Engineer: The target is YybR, a putative HTH-type transcriptional regulator: MTRGDLFDPACPTRRLLDRIGSKWTSMVVKLLAEADPAELRFSELQRRMPGVSQKMLSVTLRALAEDGLVTRRVEGAVPPRVHYGLTELGRSLEVPLAALREWAEAHMAEIDTAAGRVS

The starting design is a 72-residue minibinder: SDELDEVLRELSPDSRRQFESFRAFVREKAASGGENAAAYARIAKSDEYQILVAALFRDLGSDGVLEFFARQ

Backbone model:
Amino acid sequence: MTRGDLFDPACPTRRLLDRIGSKWTSMVVKLLAEADPAELRFSELQRRMPGVSQKMLSVTLRALAEDGLVTRRVEGAVPPRVHYGLTELGRSLEVPLAALREWAEAHMAEIDTAAGRVS
Amino acid sequence: SDELDEVLRELSPDSRRQFESFRAFVREKAASGGENAAAYARIAKSDEYQILVAALFRDLGSDGVLEFFARQ
Repeated sequence: MTRGDLFDPACPTRRLLDRIGSKWTSMVVKLLAEADPAELRFSELQRRMPGVSQKMLSVTLRALAEDGLVTRRVEGAVPPRVHYGLTELGRSLEVPLAALREWAEAHMAEIDTAAGRVS
Repeated sequence: SDELDEVLRELSPDSRRQFESFRAFVREKAASGGENAAAYARIAKSDEYQILVAALFRDLGSDGVLEFFARQ
């Protein structure tokens, strides 16, 4: 990973934090990372994301592509098939995100206890 | 590094404790020999990854980080 990929001035930390703050963003990045180097079609992503609407997934993928985290490749079939993958920046982002998810899951008991003790 | 140290100085005491909990978790997983040990070792050795995570604790607070990632 190059230093510029995650801390690029054109993609300031605030915008990155706003993007990863979406529930669907983290799930998309995770699923694409699991398939990498293979790409996934829209329907494959939707099938693996229970509860996501077509509109929500489309908005999520567009935002990720605009931020340079996913690739979008149109196959010239009829109808066209759209394939999604991770960019190098997207792959680099999944590494710490996956670790944070696992750490947070391990600390769920602490979260529940603290919430129960708040007066 | 100087950059990581700057972010660490900006953390509240609670956020600093939780960030250190995250770092300990990463080191434990890297040493475990588990299926993701190599990925955890990369995080433990990377200033860029640690700066990113520390910045999340700075900007969201420890409760914010836990709340967001535990709900994924």

Where do they meet?

Analyst: Mainly along the target's helix from Ser92 to His107. Binder Phe22 lies against its Ala99, Leu100 and Trp103, and binder Phe69 against Leu97, Leu100 and Arg101. Target Phe7, Leu17 and Gly21 extend the site. Every structure and outcome here is computed, with no measured affinity behind it.

Engineer: Are the binder mutations E3W and R42F harmful or helpful to the complex?

Analyst: Roughly neutral, by prediction. Trp3 reaches target Pro9, where Glu3 has no steady contact, and position 42 only grazes the target either way. We keep the starting design as the working design.

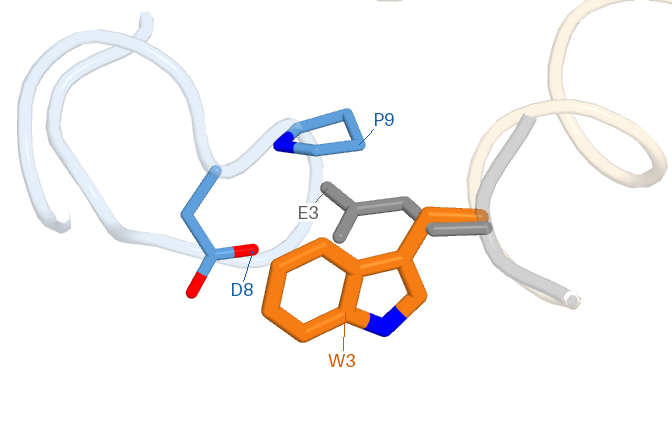
E3W near target Asp8 and Pro9, with the old side chain gray, the new one orange and target residues blue. Throughout, dashed lines are the polar contacts of just the one model drawn; the description keeps to bonds found in a majority of the models.

Engineer: Could F22Y with F69L boost affinity?

Analyst: No, predicted binding drops. Tyr22 keeps the phenylalanine's partners, but Leu69 loses target Leu97. The smaller side chain may underfill that spot, though the added hydroxyl at 22 could also cost something.

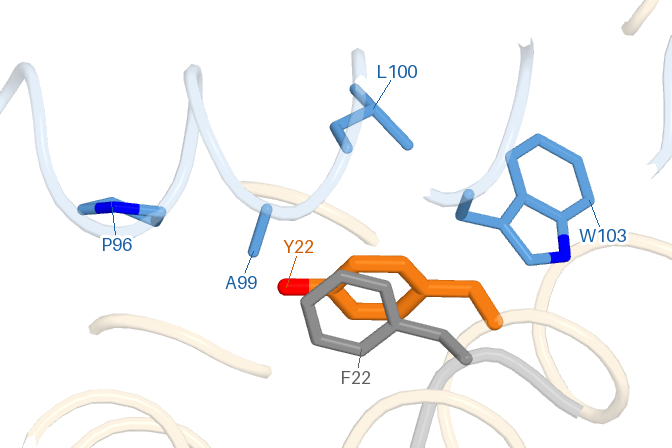
F22Y beside target Ala99, Leu100 and Trp103.

Engineer: How would F25P and L66Q change the interaction?

Analyst: They are predicted to weaken it greatly. Pro25 gives up the ring's packing on target Glu102 and Trp103, and proline tends to disrupt helices. Polar Gln66 keeps Trp103 but trades Ala104 and His107 for Met108. Either could be responsible.

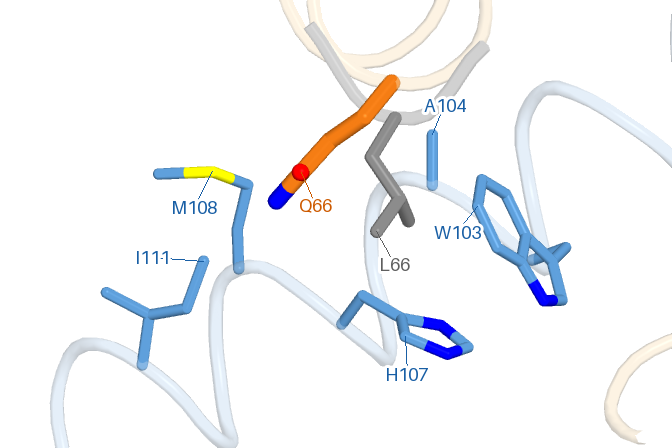
L66Q among target Trp103, Ala104, His107 and Met108.

Engineer: Do L56K and Q72E hurt or help?

Analyst: Neither, in the model. Lys56 still packs on target Leu17, as leucine does, and adds packing and a backbone hydrogen bond at Ile20. Glu72 leaves target Arg101, so gain and loss may cancel.

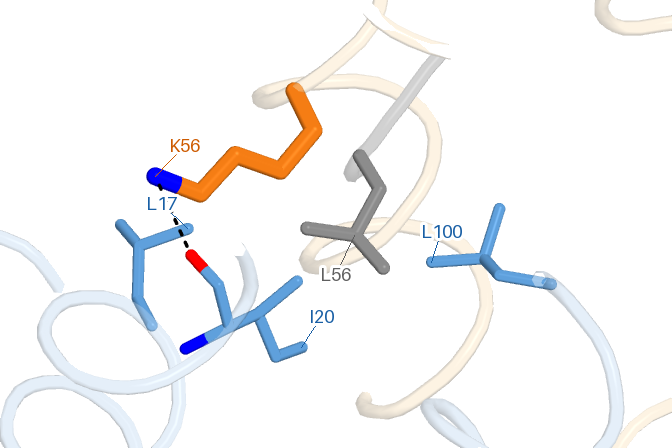
L56K beside target Leu17 and Ile20.

Engineer: Might Q18V with V53F tighten binding?

Analyst: No, it is expected to loosen. Val18 adds target Ile111 and Phe53 adds Pro96, but binder Tyr49 loses its hold on target Ser92, hydrogen bond included. The larger ring may crowd that neighbor.

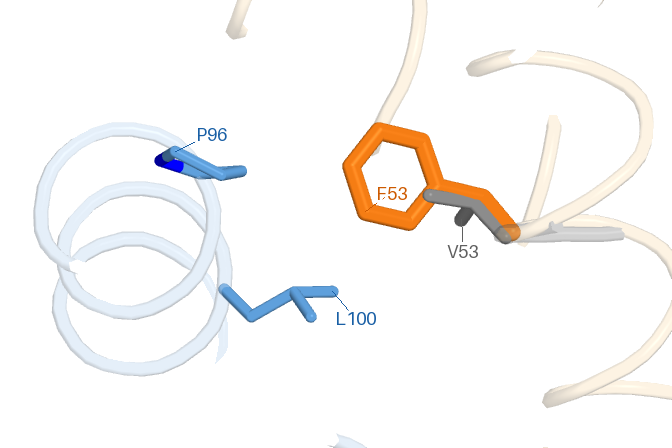
V53F beside target Pro96 and Leu100.

Engineer: What would R42N and Y49Q do to the interaction?

Analyst: Probably little, the prediction says. Gln49 keeps the tyrosine's hydrogen bond to the target's Ser92 backbone and its contact with Pro96, while losing Val95. Asn42 gives up only a glancing contact.

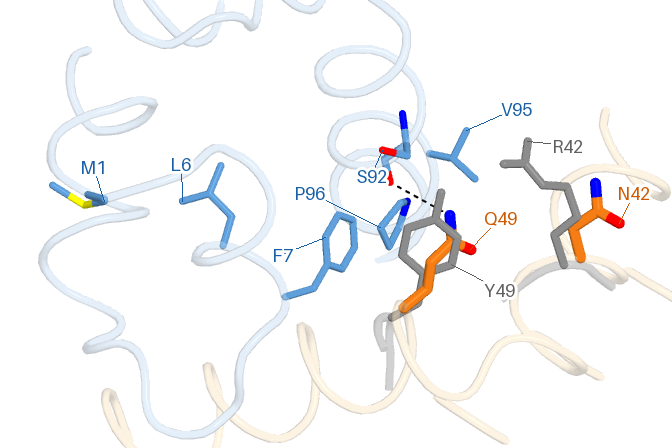
Y49Q and R42N with target Ser92, Val95 and Pro96.

Engineer: Are I43V and Y49K harmful or helpful?

Analyst: The computed effect is about neutral. Val43 still touches target Val95. Lys49 loses the Ser92 hydrogen bond but lies along Val95 and Pro96, so neither that bond nor the ring seems essential.

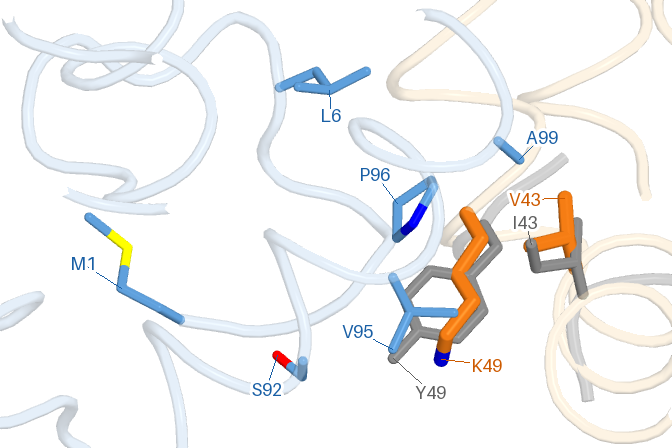
Y49K and I43V with target Ser92, Val95 and Pro96.

Engineer: Could E48H with F69L raise affinity?

Analyst: No, modelled affinity falls. His48 loses the glutamate's contact with target Phe7, and Leu69 again misses Leu97. Two setbacks sharing F69L cast suspicion on it without isolating it.

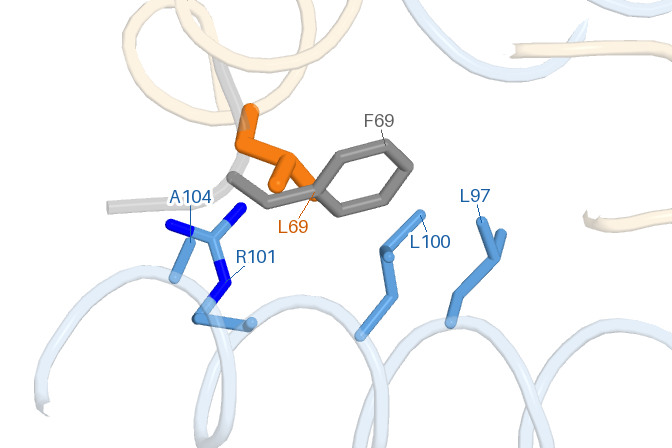
F69L among target Leu97, Leu100, Arg101 and Ala104.

Engineer: How would F22L and V65Y affect the complex?

Analyst: They would weaken it sharply, by prediction. Leu22 loses target Ala99. Tyr65 hydrogen-bonds to the target's Ile20 backbone, where valine just brushes Leu100 and Trp103. The binder shifts, perhaps to accommodate that bulk.

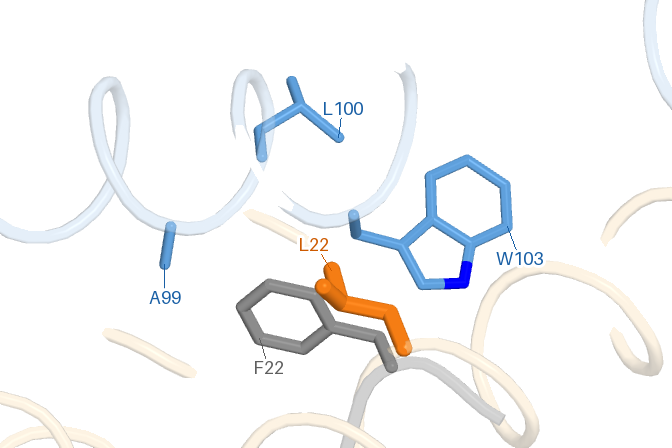
F22L beside target Ala99, Leu100 and Trp103.

Engineer: Is F22M with F69M a help or a harm?

Analyst: A large predicted harm. The binder has no reliable placement, so there are no new contacts to read. Flexible methionines may be poor substitutes for both rigid rings around target Leu100.

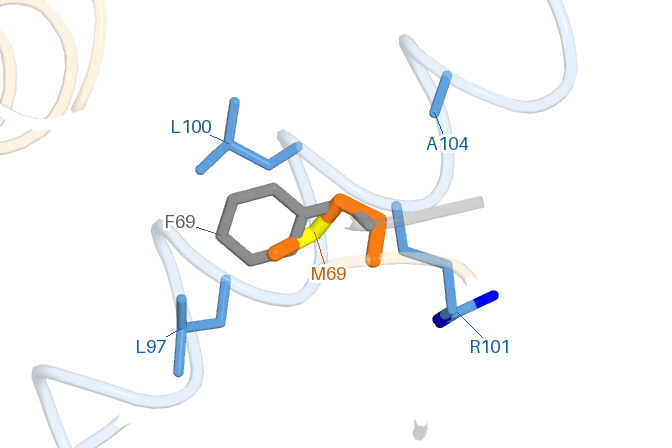
F69M with target Leu97, Leu100, Arg101 and Ala104.

Engineer: Could F22W and L56E strengthen binding?

Analyst: No, weaker binding is expected. Trp22 loses target Ala99 and the binder moves, suggesting that a bigger ring fits poorly. Glu56 keeps target Leu17 but sets a charge against that nonpolar side chain.

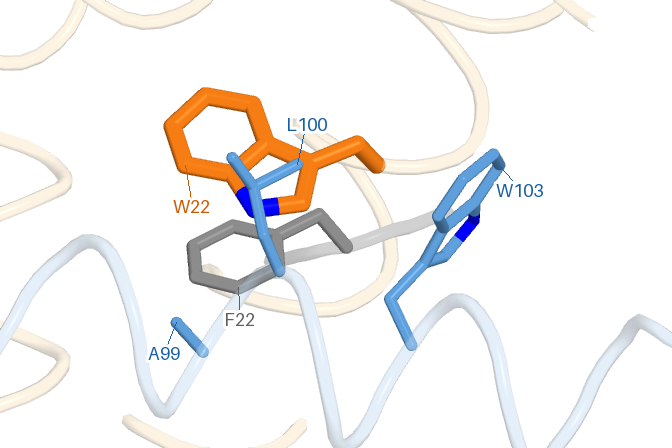
F22W beside target Ala99, Leu100 and Trp103.

Engineer: How would A39I and F69W change things?

Analyst: Predicted binding stays about level. Trp69 keeps the phenylalanine's partners and adds target Ser26, so there appears to be room for a larger ring. Ile39, like alanine, only skims target Val95. The working design is still the starting one.

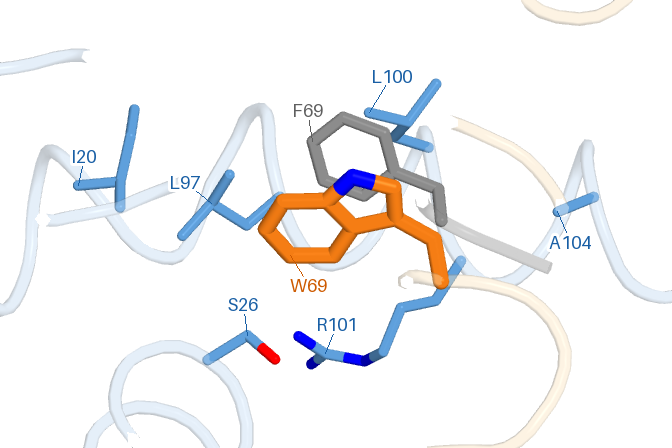
F69W among target Ser26, Leu97, Leu100 and Arg101.

Engineer: Do Q18N and A39N harm or help the complex?

Analyst: They help, in the prediction. Asn18 stays on target Trp103 and adds a hydrogen bond to His107, while Asn39 packs on Val95, which alanine hardly reaches. Binder Leu52 and Ala55 also gain target Ile20 and Leu17, respectively. Short amides may suit these edges, though the credit can't be divided. This becomes the working design.

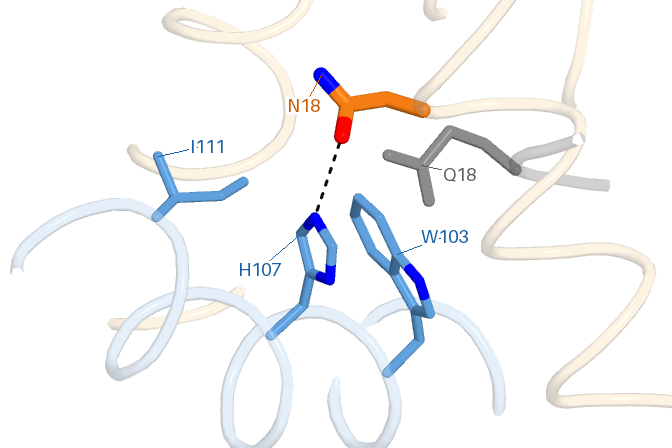
Q18N beside target Trp103 and His107.

Engineer: Could F22M with Y49H boost affinity?

Analyst: No, computed affinity declines. Met22 keeps the ring's partners, and His49 adds another hydrogen bond to target Ser92, but the new packing by binder Asn39, Leu52 and Ala55 disappears. Since position 49 tolerates other changes, I suspect Met22. The variant is dropped.

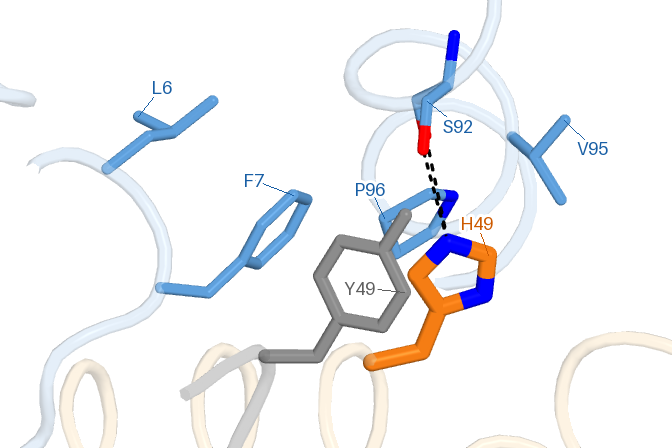
Y49H among target Phe7, Ser92, Val95 and Pro96.

Engineer: How would I43R and F69Y alter the interaction?

Analyst: They are predicted to weaken it severely, leaving no dependable binding arrangement. Ile43 packs on target Val95 and Pro96, a nonpolar patch that may reject arginine, but this pair alone can't assign blame.

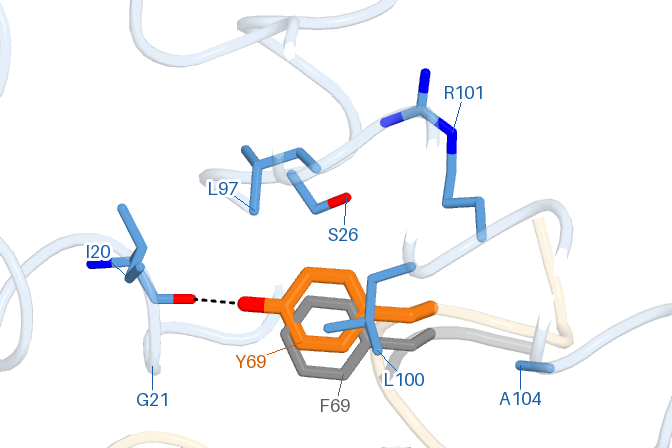
F69Y with target Ile20, Ser26, Leu97 and Leu100.

Engineer: And is F68V with F69Y harmful or helpful?

Analyst: Helpful, by prediction. Tyr69 keeps target Leu97, Leu100 and Arg101, adds Ser26, and hydrogen-bonds to the Ile20 backbone. Val68 keeps target Gly21 and Lys23 but releases Ser22. So tyrosine can fit, which points toward I43R in the previous variant, unless Tyr69 needs the smaller neighbor. Both mutations join the working design.

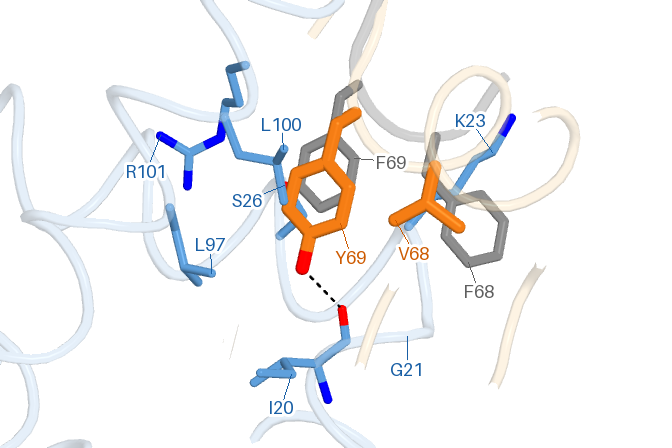
F69Y and F68V with target Ile20, Gly21, Lys23 and Ser26.

Engineer: Could F22V and E48D improve binding?

Analyst: No, predicted binding falls steeply. Val22 touches only target Trp103, losing Ala99 and Leu100, and is probably too short to span them. Asp48 moves from target Pro9 to Phe7. Neither mutation is kept.

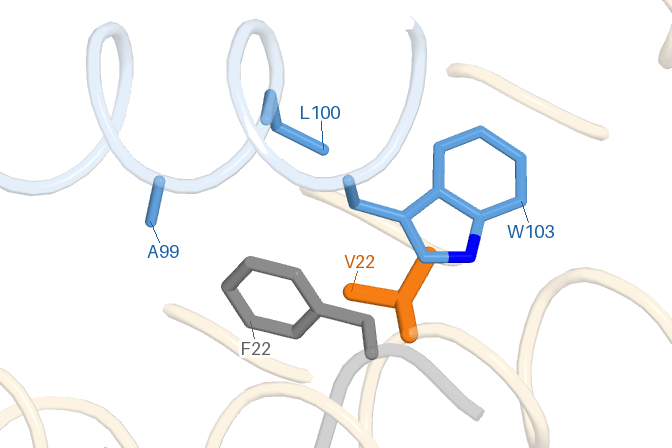
F22V beside target Ala99, Leu100 and Trp103.

Engineer: Which design comes out best?

Analyst: The one carrying Q18N, A39N, F68V and F69Y: SDELDEVLRELSPDSRRNFESFRAFVREKAASGGENAANYARIAKSDEYQILVAALFRDLGSDGVLEVYARQ

Its predicted binding is far better than the start's, and the modelled interface is confident. It includes salt bridges from binder Lys29 to target Glu102 and from binder Asp59 to target Arg14, although Asn18's hydrogen bond to His107 no longer appears.

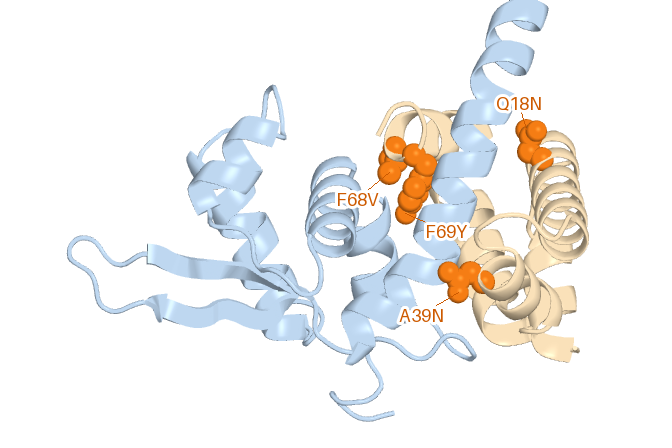
The final complex, with the target pale blue, the binder pale orange and side chains that differ from the start as orange spheres.

Engineer: So what does this target want from a binder?

Analyst: The predictions favor aromatic packing around target Leu100 and Trp103. At binder position 22 that means phenylalanine, since every variant replacing it fares worse. Position 69 appears to need a ring too, preferably tyrosine reaching the Ile20 backbone, with valine at 68. They also favor keeping Phe25 and Leu66 on Trp103, isoleucine or valine at 43, and asparagines at 18 and 39. Position 49 accepts glutamine or lysine.

They disfavor leucine or methionine at 69, proline at 25, arginine at 43, glutamate at 56 and bulky rings at 53 or 65. Because every mutation comes paired with another, each of these preferences remains an inference.